Student: The target is a carboxymuconolactone decarboxylase-like domain-containing protein from Actinomycetes.

Its sequence is: MTIRLSVADLTPTTLEAMQGLSTASKKNSLDPRLQELVKVRASQVNGCAYCVDLHTGEARAAGEQQQRLDLLPVWREAPGFSDRERAALALAEAVTKLPDGVPEDVWTEAAERFEEQELTELLWVIATINTWNRMVATTRAWQVSR

The starting minibinder is: QKSLSREDARRALRRLRKYGYEDSAELIRVLERVADDGERISEADVAVIARQARHADNHGVMFLAQAILRKLEQQ

Co-folded model of the target and the binder:
Amino acid sequence: MTIRLSVADLTPTTLEAMQGLSTASKKNSLDPRLQELVKVRASQVNGCAYCVDLHTGEARAAGEQQQRLDLLPVWREAPGFSDRERAALALAEAVTKLPDGVPEDVWTEAAERFEEQELTELLWVIATINTWNRMVATTRAWQVSR
Amino acid sequence: QKSLSREDARRALRRLRKYGYEDSAELIRVLERVADDGERISEADVAVIARQARHADNHGVMFLAQAILRKLEQQ
């Protein structure tokens, strides 16, 4: 596959700013494992292979179990995710897909499981990974030999 | 062997030091040799750059490594 655009060459200042936002969003109070689950799930929904690979690795480094990662695409049916994790995953999917906003029941469940500070931090985690997903996938930046 | 201009290497170094995570150290060393000594890029150096393009611990480093790799592959 051919890279469509070189983000680093064409928009270096924007990339630097985005990296700054990404770094700032990592300075939060959330459980590292929860954050990586959310990043993996959003990346799966957006079809960003690099981001799935990266964040699956980060999840494992934070203590996540491979079976839970394997079941993540079907988390609604899988029994091993907590109510807090389910609320975060539902929010991540709703924010990622966004044809009609975030459904009220999804919002209400997230607001019950996360305090305002945590919920705001979670939204930044979701928004940040979505931006990366779109830039990497759209520009075909990750060139893996097959 | 392949080449990267000293100016390009210096620019990449400035960005990497701003983004730098521990696993960027090998890439930084390759670029320092180009920037400081004008060295050419060996096959082993290409492998280092390719590894960063696949496994960097942040997106900025991945994009930068990919851009460098693209230039080298066009030679």

All structures here, and all verdicts on whether binding rises, falls or holds, are computed rather than measured.

What does the binder swap R54L do?

Tutor: It is predicted to impair binding severely. R54, in the binder's third helix, hydrogen-bonds through its backbone to target W142. Leucine could in principle do that too, but this variant cannot be placed reliably on the target, so the cause is unclear. The starting design remains the reference, meaning the best design so far.

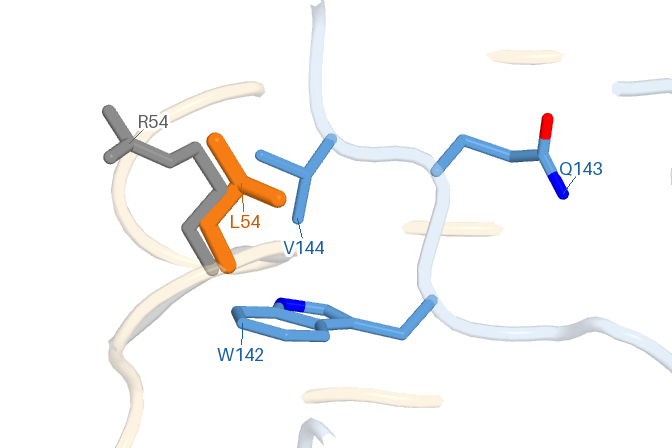
R54L is laid onto the earlier pose near target W142, Q143 and V144, with the old side chain gray, the new one orange and target residues blue. Only one of the repeated predictions is pictured each time, with dashes for its possible hydrogen bonds; the discussion ignores those that don't recur across predictions.

Student: What about R15F with Y19F, in the first helix?

Tutor: Computed binding goes up sharply, and this becomes the reference. Where R15 touched target P12, F15 lies against target L15, E16 and Q19. F19 keeps the tyrosine's contacts with target E16 and Q19 and adds G20. Nonpolar rings may cover this target helix well, though neither swap can take the credit alone.

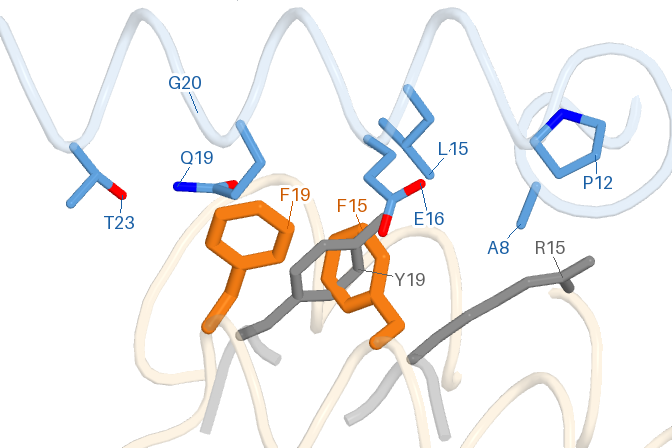
R15F and Y19F are shown with target P12, L15, E16, Q19 and G20.

Student: How does R54L fare together with M62V?

Tutor: That variant is expected to be a much weaker binder. Binder L54 keeps the backbone bond to target W142 and also rests against it. In the fourth helix, M62 reached target Y50, V136, A141 and W142, whereas valine reaches only Y50. The short side chain probably underfills that patch, but R54L may contribute too.

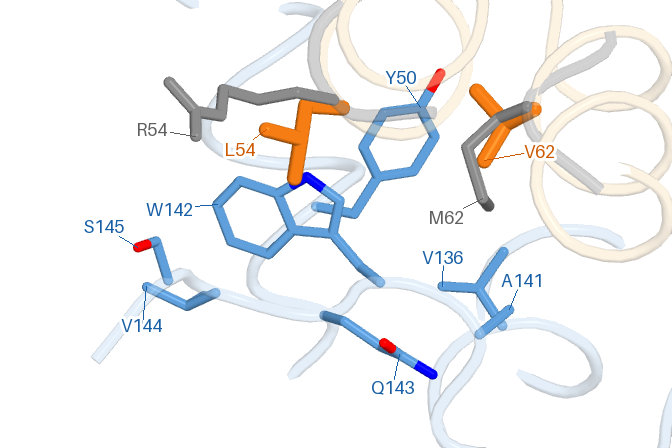
M62V and R54L appear beside target Y50, V136, A141 and W142.

Student: And F19H with M62L?

Tutor: The pair is predicted to diminish binding, so the reference stands. Leucine touches the same target residues as methionine, while H19 holds on to target E16 and Q19 but loses G20. The smaller, more polar ring may cover the helix less well, or leucine's branched shape may fit less snugly.

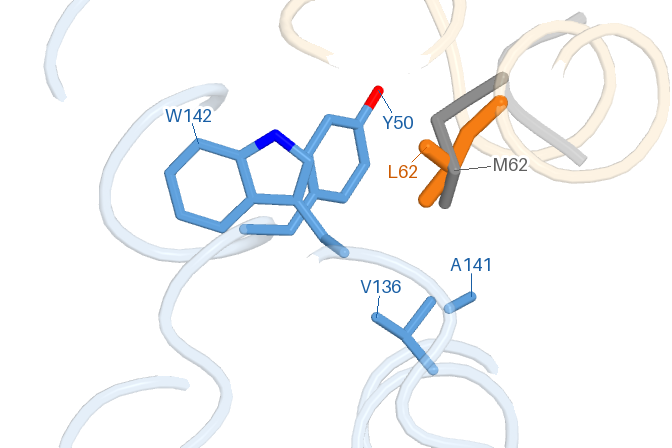
M62L is drawn among target Y50, V136, A141 and W142.

Student: What happens with L64P?

Tutor: Computed binding goes down steeply. L64 only grazes target A8, and the variant has no dependable bound arrangement. Proline lacks the backbone hydrogen a helix needs, so it probably distorts the fourth helix, which carries much of the binder's interface.

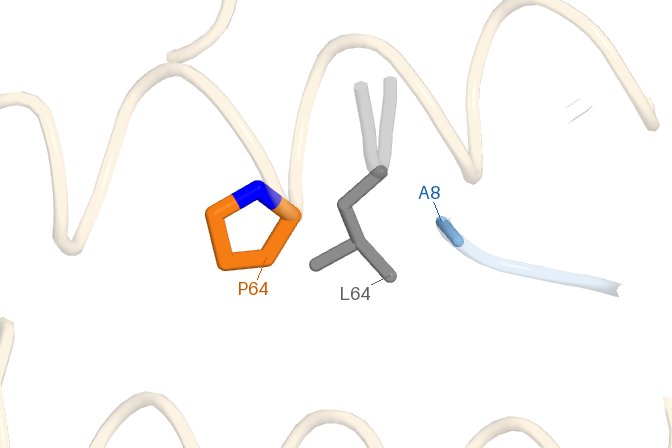
L64P is shown next to target A8.

Student: Suppose F19Y is combined with Q66N?

Tutor: Predicted binding stays about the same, and neither swap is kept. Tyrosine retains the ring's contacts and adds target T23. In the fourth helix, the shorter N66 still touches target I3 and hydrogen-bonds to the backbone of A141, but no longer nestles against that alanine. The effects may be small or may cancel.

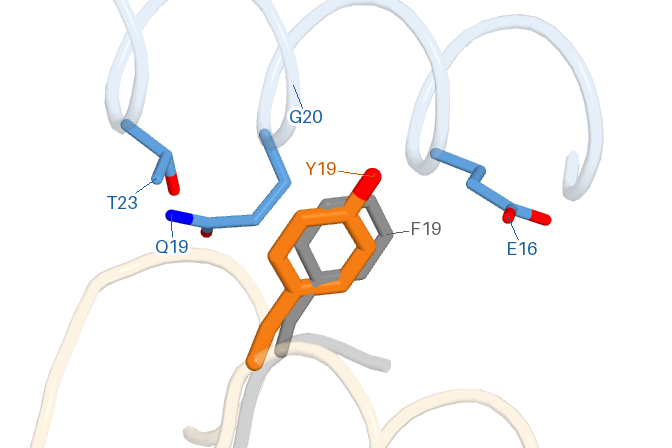
F19Y appears with target E16, Q19, G20 and T23.

Student: And K71R, further along the fourth helix?

Tutor: Computed binding is essentially unchanged, so K71 stays. Both side chains are positive and form a salt bridge with target D9, which suggests that either can supply the charge.

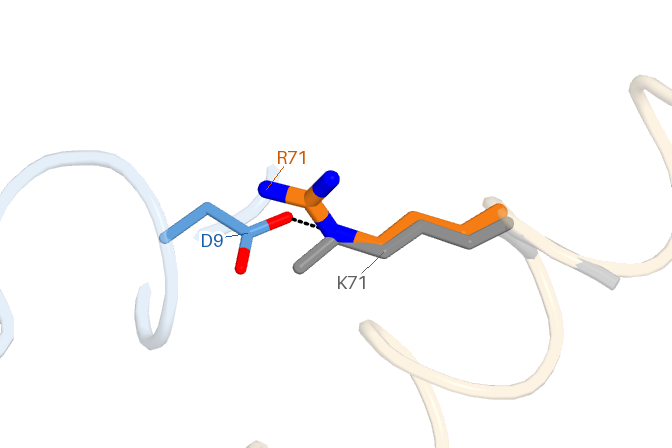
K71R is drawn beside target D9.

Student: What comes of Q66N with A67E?

Tutor: This variant is predicted to improve binding and becomes the reference. A67 only brushed the target, but E67 settles against target S6 and A8 and hydrogen-bonds to the backbone of V7, A8 and D9. Those residues begin a helix, where exposed backbone NH groups suit a carboxylate, perhaps enough to outweigh the nearby negative charge of D9. Meanwhile, N66 trades contact with target I3 for W142, and its hydrogen bond moves to the backbone of target Q143. The glutamate is a plausible contributor, but no variant isolates it.

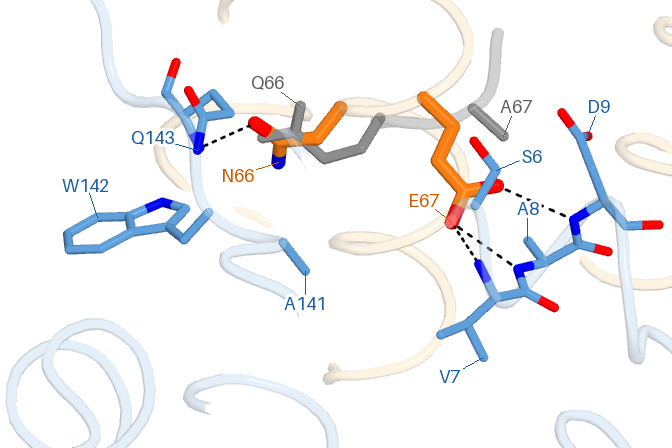
Q66N and A67E are shown with target S6 through D9 and A141 through Q143.

Student: How about F19H with E67K?

Tutor: Together they are predicted to diminish binding greatly. K67 gains a salt bridge with target D9 but gives up the hydrogen bonds to the target backbone, and binder R11 loses its own bridge to D9. H19 touches only target Q19. Capping the helix may matter more than pairing charges here, although the histidine could share the blame.

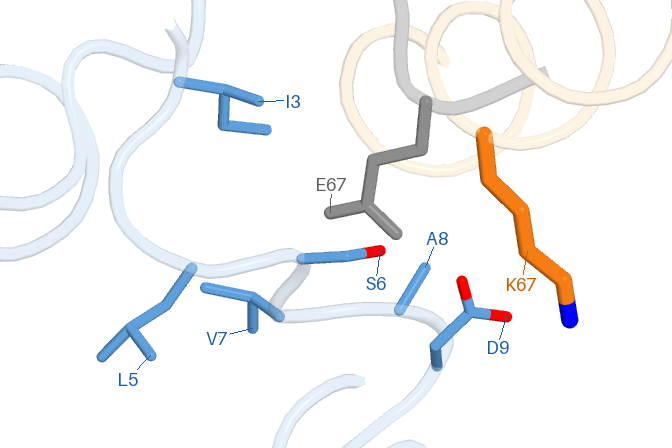
E67K appears near target I3 and L5 through D9.

Student: What does Y21T do?

Tutor: It is expected to be a stronger binder, and it becomes the reference. Y21, in a binder loop, only skims target K26, and threonine makes no lasting contact with the target. The contacts don't explain this gain.

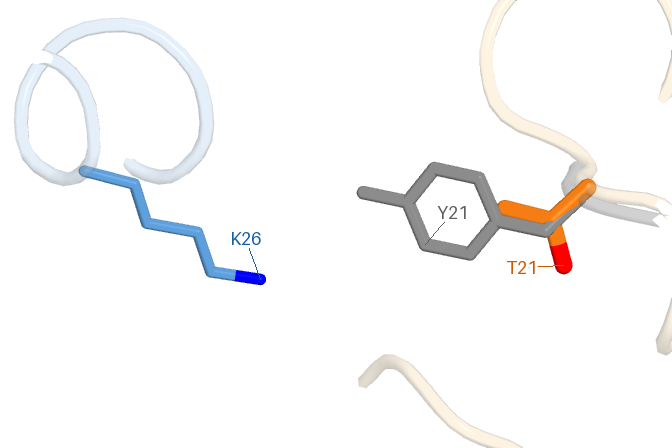
Y21T is drawn with target K26.

Student: And F63E?

Tutor: Computed binding goes down dramatically. From the fourth helix, F63 sits among target V7, L15, W132, M135, V136 and A141, a hydrophobic pocket. No trustworthy placement emerges for the variant, plausibly because glutamate removes the ring and would bury a charge among nonpolar groups.

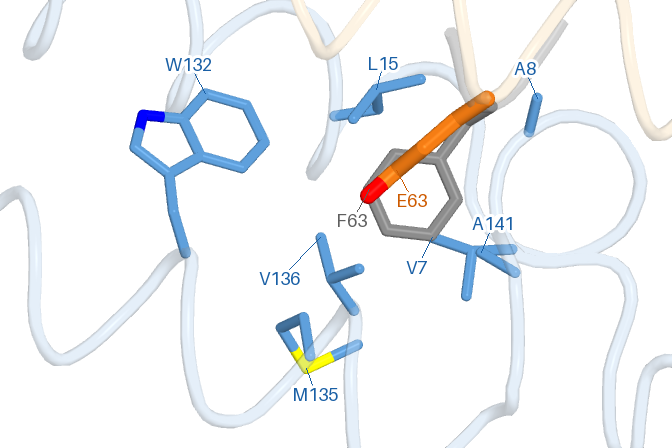
F63E is laid onto the earlier pose among target V7, L15, W132, M135, V136 and A141.

Student: What is the effect of E7S?

Tutor: Predicted binding holds roughly level, and the reference is retained. Neither side chain at this first-helix position engages the target consistently, which fits that result.

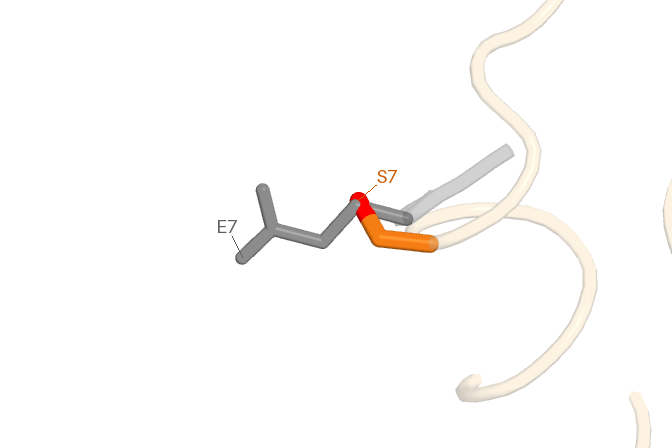
E7S is shown with no target residue close enough to draw.

Student: How does F15L compare?

Tutor: It is expected to bind about as well, so F15 stays. The leucine touches target P12 instead of L15, E16 and Q19. Its neighbors adjust: binder K18 forms a salt bridge with target E16, and binder F19 gains target L15 while losing G20. That rearrangement may compensate for the missing ring.

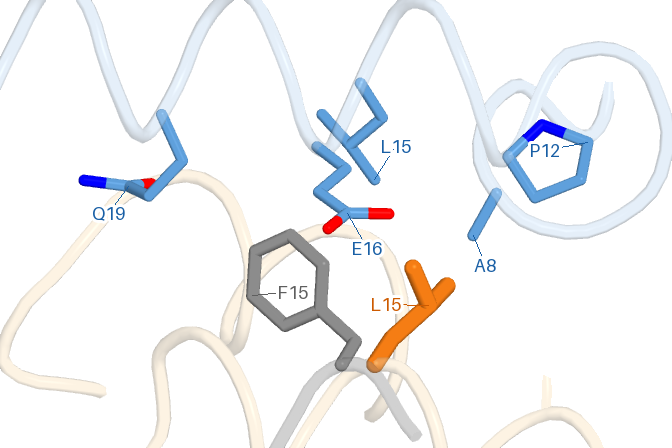
F15L appears with target P12, L15, E16 and Q19.

Student: What about R54H plus N66L?

Tutor: These swaps are predicted to impair binding heavily. In the current reference, R54 bonds through its backbone to target W142, lies against target V144 and hydrogen-bonds to that valine's backbone. Histidine merely leans on W142, and binder A53 loses its backbone bond to W142 as well. L66 still touches target A141 but cannot make the side-chain bond to Q143. Both swaps probably loosen the hold on the target's C-terminal loop.

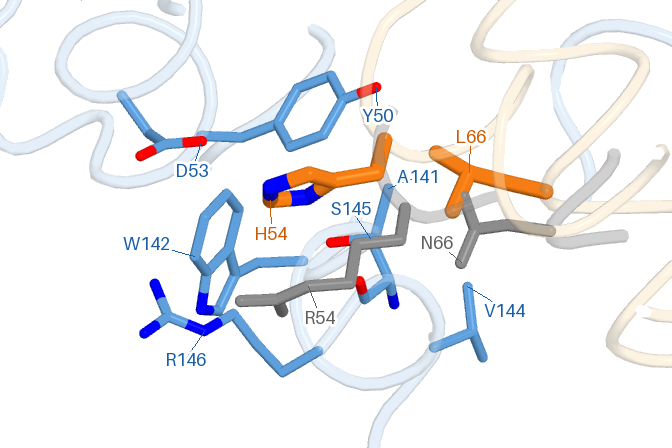
R54H and N66L are drawn with target Y50, A141, W142 and V144.

Student: And R54E with E67W?

Tutor: The result is expected to be a far weaker binder. E54 keeps the backbone bond to target W142 but loses V144. W67 rests against target A8 and D9 without the glutamate's hydrogen bonds. Binder R11 picks up bonds to the backbone there, yet neither those nor the added bulk appear to offset the losses.

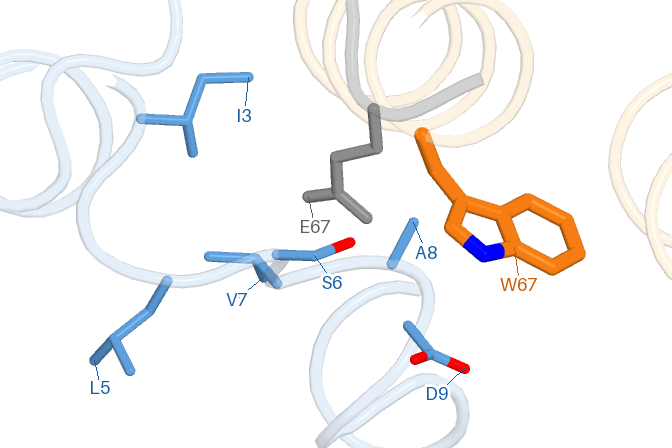
E67W is shown beside target I3 and L5 through D9.

Student: What happens with H55E, in the third helix?

Tutor: Computed binding hardly moves, and the swap is not carried forward. H55 has no stable target contact, while E55 meets target R146 in a salt bridge. The attraction may only repay the cost of pulling water away from the charges.

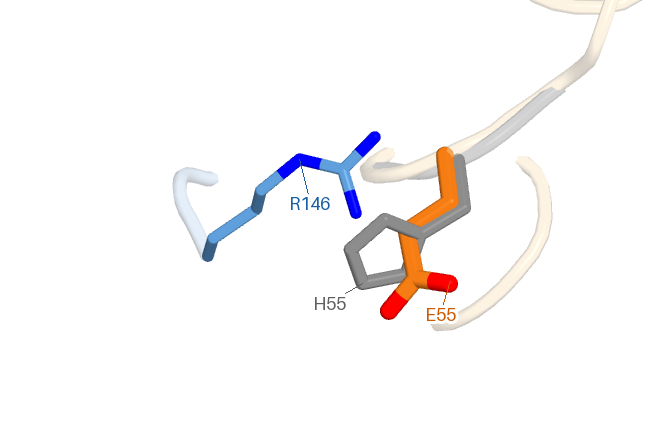
H55E appears next to target R146.

Student: How do R54D and H59P fare together?

Tutor: They are predicted to diminish binding drastically. The short, negative D54 loses the arginine's hydrogen bonds and scarcely reaches target W142, V144 and R146. P59, at the start of the fourth helix, keeps the histidine's contacts with target Y50 and W132. The lost contacts point toward position 54, but proline could also alter the backbone.

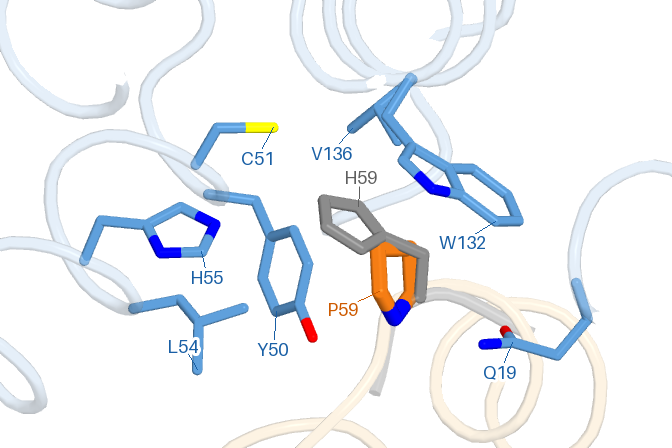
H59P is drawn with nearby target residues, including Y50, W132 and V136.

Student: And N66A with E67G?

Tutor: Computed binding goes down. A66 makes only glancing contact with target I3 and A141, as does G67 with target S6 and D9. The hydrogen bonds to the target backbone at Q143 and at V7 through D9 disappear, which probably contributes, and glycine may also destabilize the binder's helix.

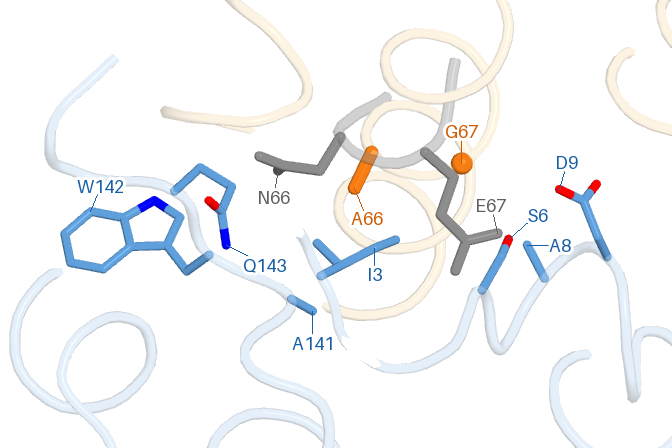
N66A and E67G are shown near target I3, S6, D9, A141 and Q143.

Student: Which design comes out best overall?

Tutor: The one carrying R15F, Y19F, Y21T, Q66N and A67E. It is expected to be a much stronger binder than the start, and its interface is modelled with confidence.

Its sequence is: QKSLSREDARRALRFLRKFGTEDSAELIRVLERVADDGERISEADVAVIARQARHADNHGVMFLANEILRKLEQQ

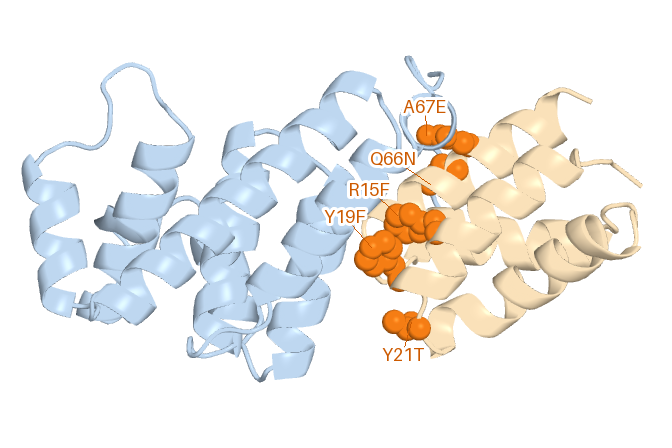
The whole final complex shows the target in pale blue and the binder in pale orange, with side chains that differ from the start as orange spheres.

Student: So what does this target want from a binder?

Tutor: The predictions favor a hydrophobic center on the binder's fourth helix, with F63 in the pocket around target W132 and M135, and a long side chain like M62 spanning target Y50 and W142. On the first helix, they favor nonpolar or aromatic residues at 15 and 19. Phenylalanine suits both, with leucine tolerated at 15 and apparently tyrosine at 19.

Around that center, they favor hydrogen bonds to the target backbone: R54 and N66 along the C-terminal loop, and E67 at the start of the helix at target V7, though much of this evidence comes from paired swaps. Binder position 71 accepts lysine or arginine opposite target D9, and threonine is preferred to tyrosine at 21 for no evident reason.

They disfavor a charge in the hydrophobic pocket, proline within the fourth helix and every tested variant that replaces R54 or E67. Histidine at 19 and valine at 62 are also suspect. A new salt bridge alone need not boost predicted binding, and it looks like a poor trade for those hydrogen bonds to the target backbone.